# Side-chain swaps in a minibinder for sucrose-6-phosphate hydrolase

The target is sucrose-6-phosphate hydrolase from Bacillota, possibly just one domain of the enzyme.

Target sequence: MRQWTRQERYRILHDPQELWDMHEKISKSNYRQSFHIQPITGLLNDPNGFVWHDNKWHLFYQWCPWGAVHGLKYWYHIVSKDLVTWKNLGVCIMPDREYDNKGAYSGSAMPIGDSLYLYYTGNHRDEDWTRRSYTCLAKLKDDGWVEKYPLPLFGPNPKYSEHQRDPKIFM

The binding site combines a helix spanning Pro16 to His23, a strand running from Lys87 to Val91, and nearby residues such as Ile40 and Trp145. The binder is a helical protein of 75 residues.

Starting binder: SVHQRLLPLVQSLLENDDKKESLEAIVKFAKENRDKFTKQQKEMYLFFFRNNFPKSVKEQFSDLFEEIEKIFSSS

Here is the predicted structure of the unmutated complex.
């Protein structure tokens, strides 16, 4: 089946075998060797943050494991000392809370003092698929892991109707 | 959860050229959190590590793959 169902597009990535299968598919396509910033799996979305912190550059971006379909989004994290060679750290913000159960959407990375804070939009869907969004906070810890604050900073944010979520609403 | 922490380490293993560092991080994390994996999670990672790597890679890092086997095949 070429068309993804909503359930398939928004399912959590649980099985490392799926990462392996995507990795093998992309590796055989000859595109992987040319794109050091992009992970093998998923498509890169617009960056959520690009900052110098703790003697390295941090780049955060939205990542959809299911490829070119609109669906469940994570934040992916890569680092570099020189902007030339990048180390992949993998997903760092997962949709594992009620307030972001259907995705970790766009945001920003902000160094404040010695700490790096990650602000992101938590995408929530009820059982009836009603959308609610929240402004959420996480912190990059000294051990390299990202820890979410227990509750959103704000929300639910002002609603967009399901029929009016397109770009014209923001113009 | 321990699965949410291990998955990025698997991504690092797949996406970076230096496999040794990633395998060492995986072993360290899995050993420290051995009792926090569900049976299904252990089976899932065991299958992954048994079936996806060439013999040459498993021989090159045999100590690390043996440790992974020990951690995920227990009980």
């Amino acid at each position: 089946m070429r068309q993804w169902t909503r359930q398939e597009r928004y399912r959590i990535l649980h099985d490392p075998q799926e990462l392996w299968d995507m990795h093998e598919k992309i590796s055989k396509s000859n595109y992987r060797q040319s794109f050091h910033i992009q992970p093998i799996t998923g498509l890169l979305n617009d960056p959520n943050g690009f900052v110098w912190h703790d003697n390295k550059w941090h780049l955060f971006y939205q990542w959809c494991p299911w490829g070119a379909v609109h669906g469940l989004k994570y934040w992916y994290h890569i680092v570099s000392k020189d902007l030339v060679t990048w180390k992949n750290l993998g997903v760092c913000i997962m949709p594992d809370r009620e307030y972001d159960n259907k995705g970790a959407y766009s945001g920003s990375a902000m160094p404040i003092g010695d700490s790096l804070y990650l602000y992101y939009t938590g995408n929530h869907r009820d059982e009836d698929w009603t959308r609610r969004s929240y402004t959420c906070l996480a912190k990059l810890k000294d051990d390299g892991w990202v820890e979410k604050y227990p509750l959103p900073l704000f929300g639910p944010n002002p609603k967009y109707s399901e029929h009016q979520r397109d770009p014209k609403i923001f113009m | 959860s321990v699965h949410q922490r291990l998955l990025p380490l698997v991504q690092s293993l797949l996406e970076n050229d230096d496999k040794k560092e990633s395998l060492e991080a995986i072993v360290k994390f899995a050993k420290e959190n051995r009792d926090k994996f569900t049976k299904q999670q252990k089976e899932m990672y065991l299958f992954f590590f048994r079936n996806n790597f060439p013999k040459s890679v498993k021989e090159q890092f045999s100590d690390l793959f043996e440790e992974i086997e020990k951690i995920f095949s227990s009980s």

All structures and binding changes here are a model's predictions, not measurements. Each design is made from the template, the best binder so far, and compared with it. Swaps always refer to the binder.

## Design 1

Q: What does R5V + N16E + M44Y do to the starting binder?

A: It is predicted to bind far more weakly, with no reliable pose. In the template, Arg5 rests on the target's Trp145, Asn16 hydrogen-bonds to its Asn88, and Met44 lies against its Asp15 and Pro16. Any of these changes could be responsible.

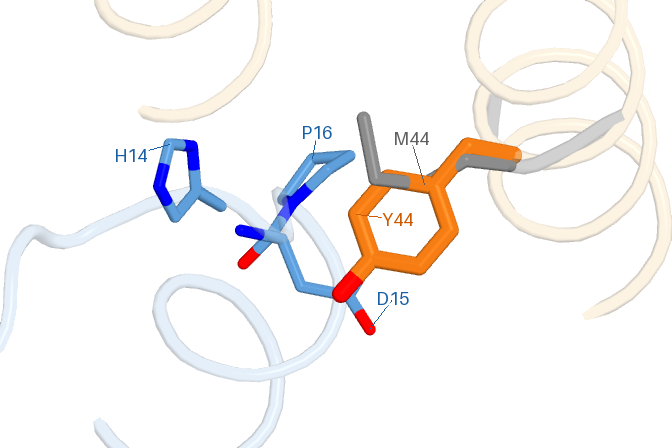
M44Y overlaid on the template's pose near His14, Asp15 and Pro16, with the old side chain gray, the new one orange and target residues blue. In every panel, a dashed line is a polar contact in that particular model; the discussion ignores those that don't recur across predictions.

## Design 2

Q: How does F48H fare?

A: Predicted binding is much weaker. Phe48, in the third helix, covers the target's Pro16 and Trp20. Smaller, more polar histidine may cover them less well, though the model cannot place this variant confidently.

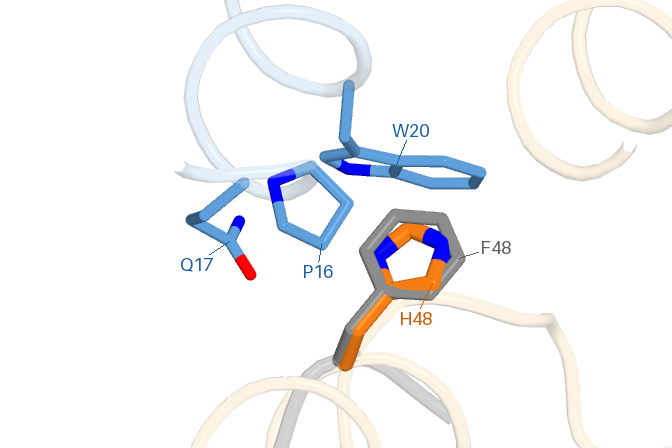
F48H on the template's pose, with target Pro16, Gln17 and Trp20.

## Design 3

Q: What follows from L9Y + L14Y + F47Y?

A: The design is expected to bind far more weakly, and its placement is uncertain. Leu9 originally touches the target's Trp145, Leu14 nestles against its Leu19, Trp20 and His23, and Phe47 grazes its Gln17. Bulkier tyrosines may crowd these spots.

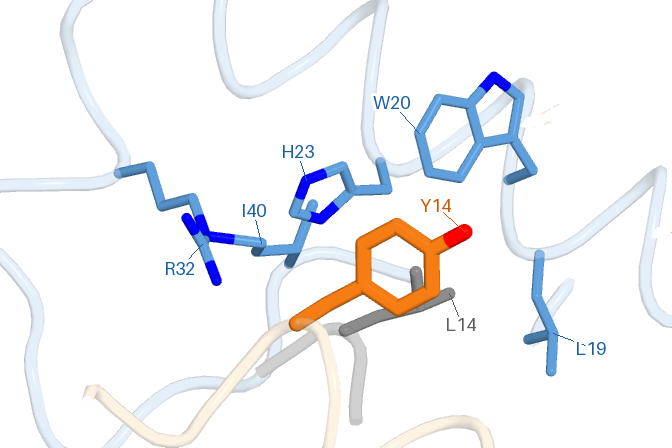
L14Y on the template's pose, among target Leu19, Trp20, His23 and Ile40.

## Design 4

Q: What is the effect of S12Q?

A: Modelled binding weakens sharply, leaving no dependable pose. Ser12, in the first helix, hydrogen-bonds to the target's Asn88 backbone, and glutamine may be too long to keep that bond.

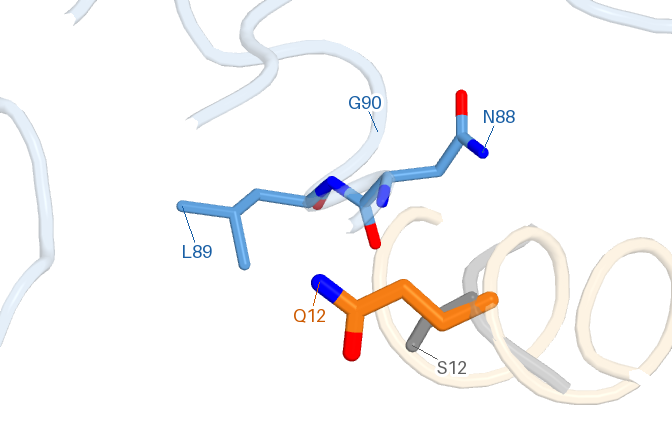
S12Q on the template's pose, beside target Asn88, Leu89 and Gly90.

## Design 5

Q: How does L7I + S12H + E21G compare?

A: It is predicted to bind much more weakly and has no settled pose. The swaps disturb Leu7's packing on the target's Pro16, Ser12's hydrogen bond, and Glu21's salt bridge with the target's Lys87. Glycine could also loosen the second helix.

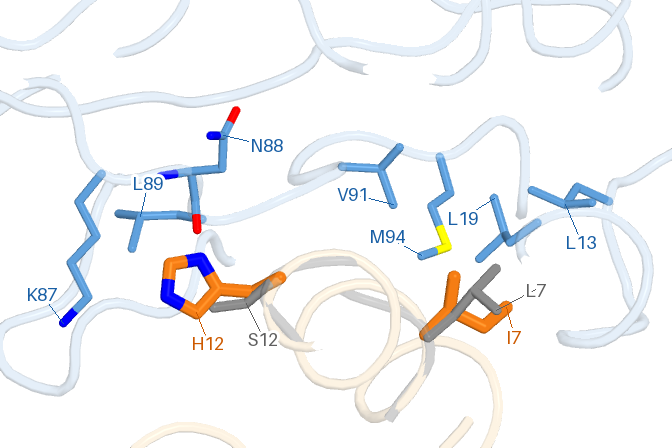
L7I + S12H on the template's pose, near target Leu13, Leu19, Asn88 and Leu89.

## Design 6

Q: What happens with N16Y + F48A + F53Y?

A: Far weaker binding is predicted, without a trustworthy pose. Asn16 gives up the amide that bonds to the target's Asn88, while Phe48 and Phe53 both normally contact its Trp20. Alanine would leave much of that ring uncovered, but the effects cannot be separated.

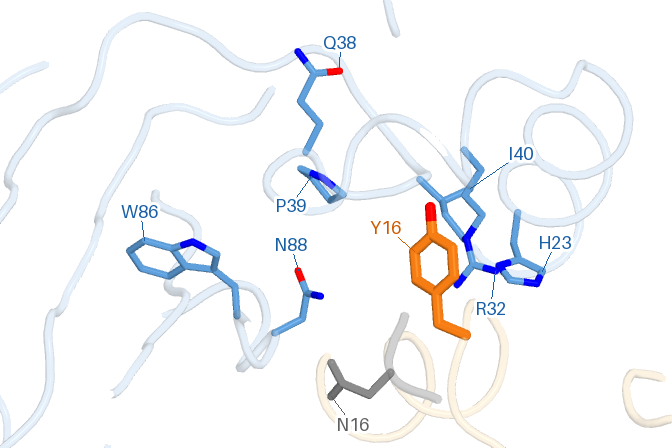
N16Y on the template's pose, near target Arg32, Ile40, Trp86 and Asn88.

## Design 7

Q: Where does H3T + Q4L + R5D lead?

A: To much weaker predicted binding and an unresolved pose. The original residues open the first helix and touch the target's His14, Met94 and Trp145, respectively. Short, negative aspartate is plausibly a poor substitute for arginine against an aromatic ring.

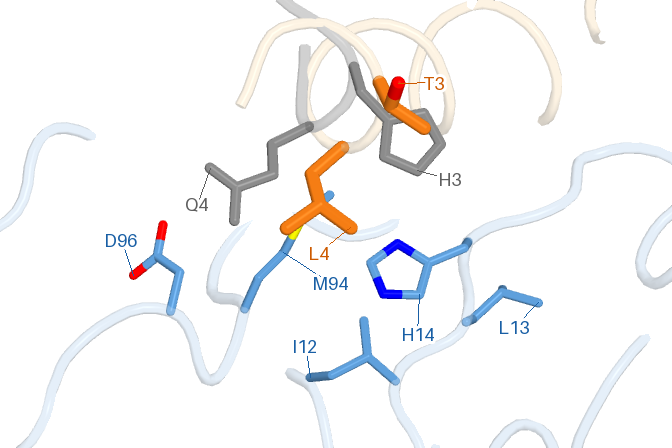
H3T + Q4L on the template's pose, by target Leu13, His14 and Met94.

## Design 8

Q: What comes of S12P + V57F + S75N?

A: The model predicts far weaker binding and finds no convincing pose. Of the three, only Ser12 has a steady target contact. Proline removes its hydroxyl and can kink a helix, making it the likeliest suspect.

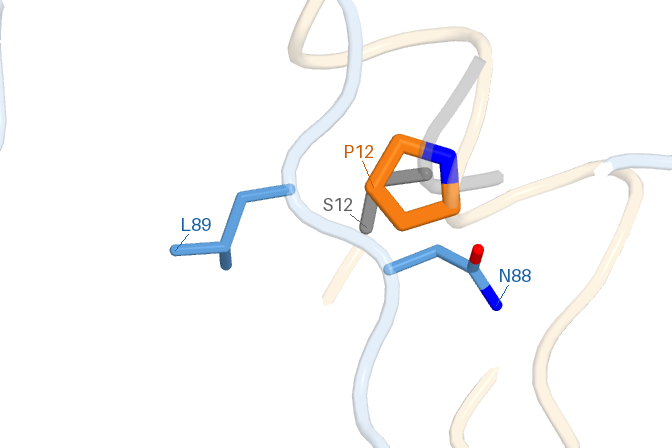
S12P on the template's pose, next to target Asn88 and Leu89.

## Design 9

Q: How does R5E + E43M + N51D perform?

A: It is expected to bind much more weakly, again without a firm pose. Glu43 and Asn51 make no lasting target contact, so suspicion falls on losing Arg5 against the target's Trp145, although no design swaps it alone.

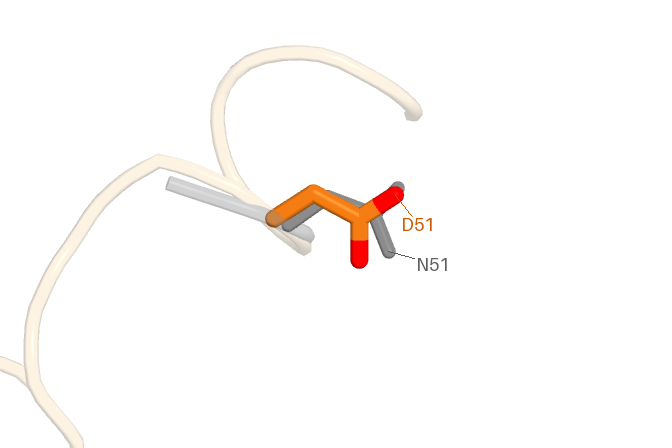
N51D on the template's pose, with no target residue close enough to draw.

## Design 10

Q: What does P8R + E15M + F48H do?

A: It is predicted to bind more tightly and becomes the template. Pro8 only packed against the target's Gly90, Val91 and Met94. Arg8 hydrogen-bonds to the Leu89 and Val91 backbone and reaches Trp145. Met15 forfeits a salt bridge with the target's Arg32 but still packs on Ile40 and Asn88, while His48 retains Pro16 and Trp20.

Elsewhere, the binder's Gln4 gains hydrogen bonds to the target's Leu13 and His14. Since F48H alone was unfavorable, its companions probably drive the gain, but neither is isolated.

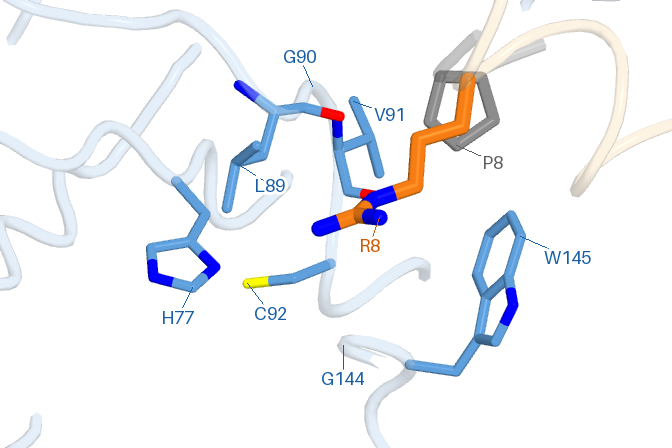
P8R beside target Leu89, Gly90, Val91 and Trp145.

## Design 11

Q: How does the new template respond to L14W + E21D + N52V?

A: Predicted binding becomes far weaker. Trp14 adds contact with the target's Trp20, but shorter Asp21 loses the salt bridge to Lys87, and Val52 loses hydrogen bonds to Gln17 and Trp20. The binder's Gln4 also drops its new bonds. The added packing seems not to offset these polar losses.

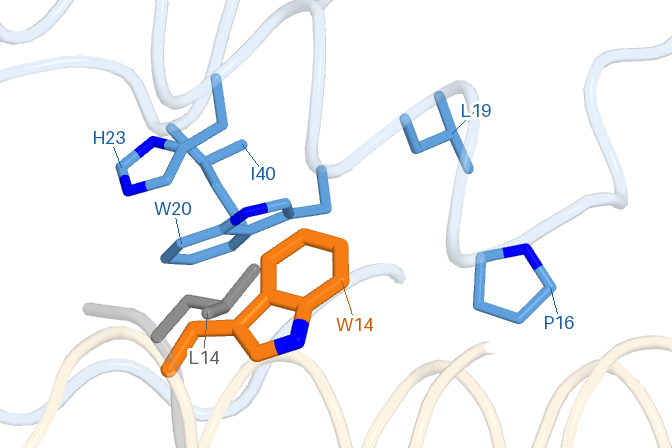
L14W among target Leu19, Trp20, His23 and Ile40.

## Design 12

Q: What about M15L?

A: This design is predicted to bind more weakly. Leu15 keeps the target's Asn88 but trades Ile40 for Tyr76. Methionine's longer, unbranched chain may fit against Ile40 more easily.

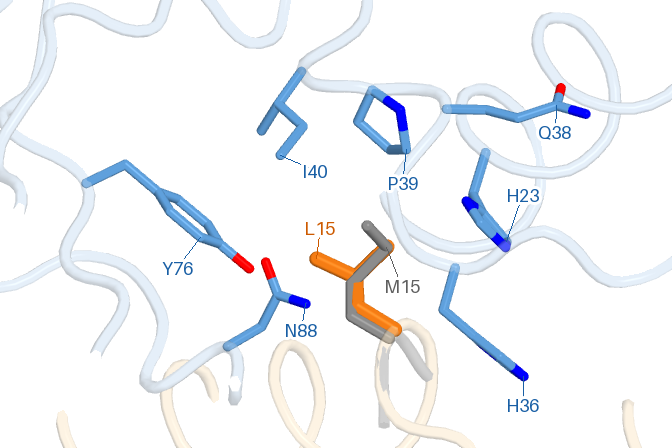
M15L near target Ile40, Tyr76 and Asn88.

## Design 13

Q: What does S12Q do in the current template?

A: Tighter binding is predicted, and this becomes the template. Ser12 bonded to the target's Asn88 backbone, whereas Gln12 bonds to the Leu89 backbone and packs on that residue. A few packing contacts fade, including that of the binder's Leu9 with Trp145.

The same swap was strongly unfavorable in design 4, so context matters. Perhaps Arg8, one turn away, now holds the helix where glutamine can reach the strand.

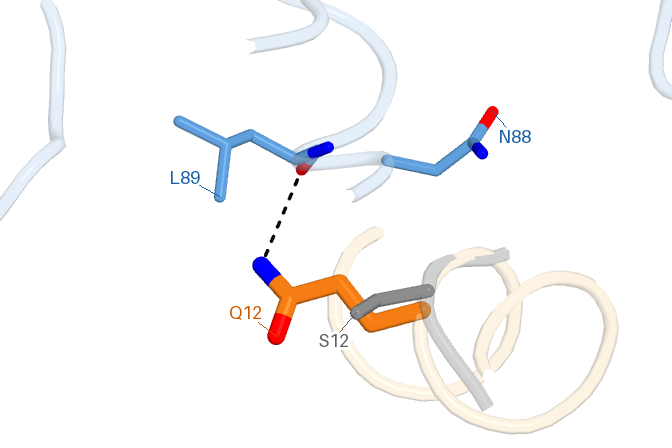
S12Q alongside target Asn88 and Leu89.

## Design 14

Q: What is the result of Q11I?

A: Modelled binding is weaker. Ile11 packs against the target's Leu19, Ile40 and Tyr76, but cannot make Gln11's hydrogen bond to the Val91 backbone. That bond appears to be worth more than extra hydrophobic contact.

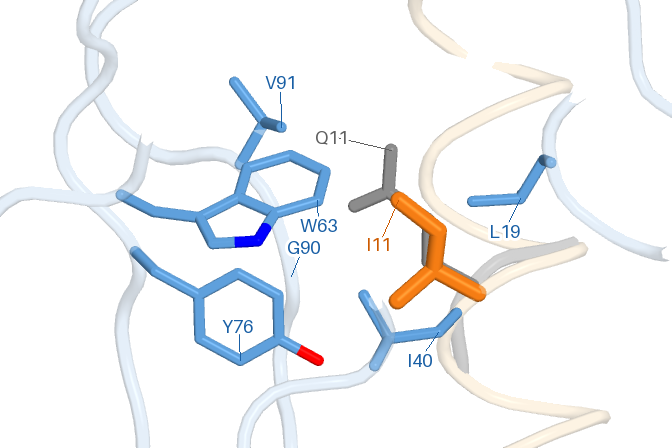
Q11I among target Leu19, Ile40, Tyr76 and Val91.

## Design 15

Q: What does V57E change?

A: Predicted binding stays about the same, and the template is kept. Neither residue at this fourth-helix position steadily touches the target, which probably explains the tolerance.

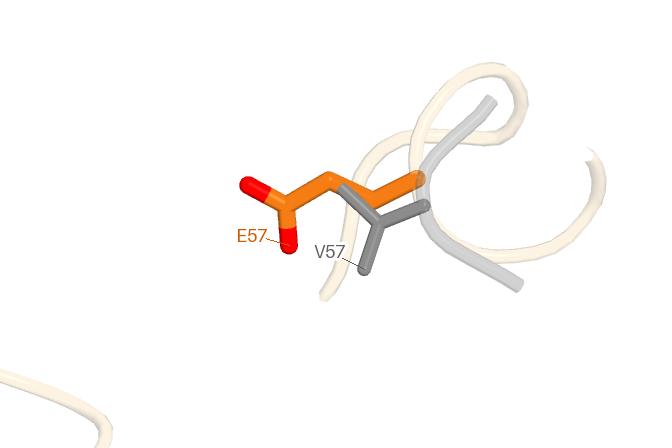
V57E, with no target residue near enough to show.

## Design 16

Q: How does R8F + E21A + F47Y turn out?

A: It is expected to bind far more weakly. Phe8 packs on several target residues, including Val91, Met94 and Trp145, but loses Arg8's backbone hydrogen bonds to Leu89, Val91 and Gly144. Ala21 abandons the Lys87 salt bridge, while Tyr47 still touches Gln17. Either polar loss could contribute.

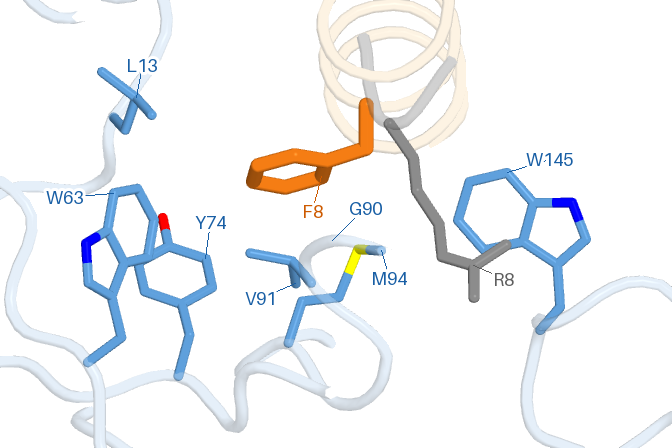
R8F among target Leu13, Tyr74, Val91, Met94 and Trp145.

## Design 17

Q: What effect does A25E have?

A: The model predicts essentially unchanged binding, so the template stands. This second-helix position has no regular target contact before or after the swap.

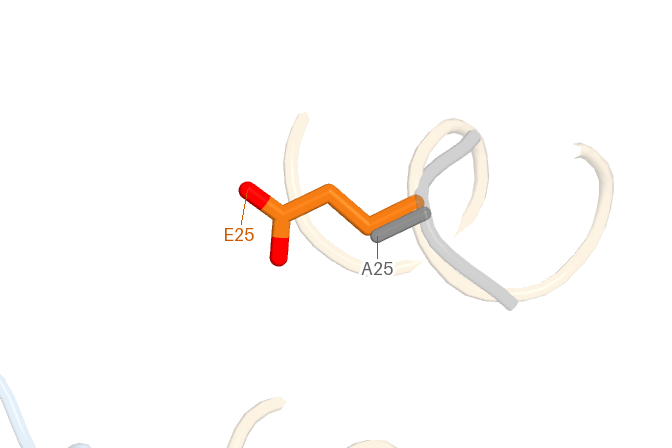
A25E, with no target residue in drawing range.

## Design 18

Q: What follows from R8E?

A: Binding is predicted to be far weaker, and no credible pose remains. Glutamate cannot donate hydrogen bonds to the target's backbone carbonyls as arginine can, and it reverses the charge beside Trp145. This single swap supports a central role for Arg8.

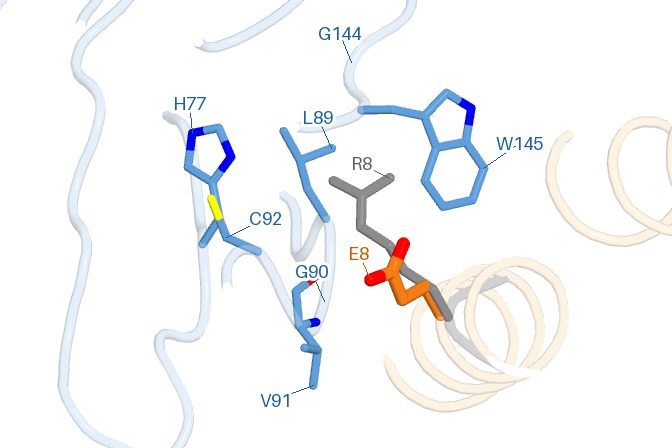
R8E on the template's pose, near target Leu89, Val91, Gly144 and Trp145.

## The final binder and the target's preferences

Design 13 is the best overall. It carries P8R + S12Q + E15M + F48H and is predicted to bind far more tightly than the starting binder, with a confidently modelled interface.

Final binder: SVHQRLLRLVQQLLMNDDKKESLEAIVKFAKENRDKFTKQQKEMYLFHFRNNFPKSVKEQFSDLFEEIEKIFSSS

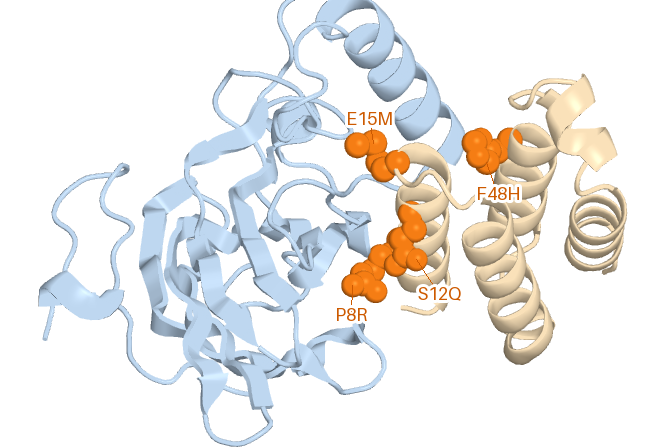
The final complex, with the target pale blue, the binder pale orange and side chains that differ from the start as orange spheres.

The predictions favor a first helix that offers hydrogen bonds to the target's backbone from Leu89 to Val91. That means arginine at binder position 8, glutamine at 11 and, in this setting, glutamine at 12. Flexible methionine is preferred over leucine at 15, beside the target's Ile40.

With less certainty, since they change only in combination, the predictions favor keeping the binder's Arg5 on Trp145, Leu14 on Leu19, Asn16 on Asn88, Glu21 paired with Lys87, and Asn52 bonded to Gln17. A ring at position 48 covers the target's Pro16 and Trp20, though histidine is not shown to improve on phenylalanine. Positions 25 and 57 tolerate glutamate. The main things to avoid are negative charge at position 8 and trading hydrogen bonds or the Lys87 salt bridge for hydrophobic bulk.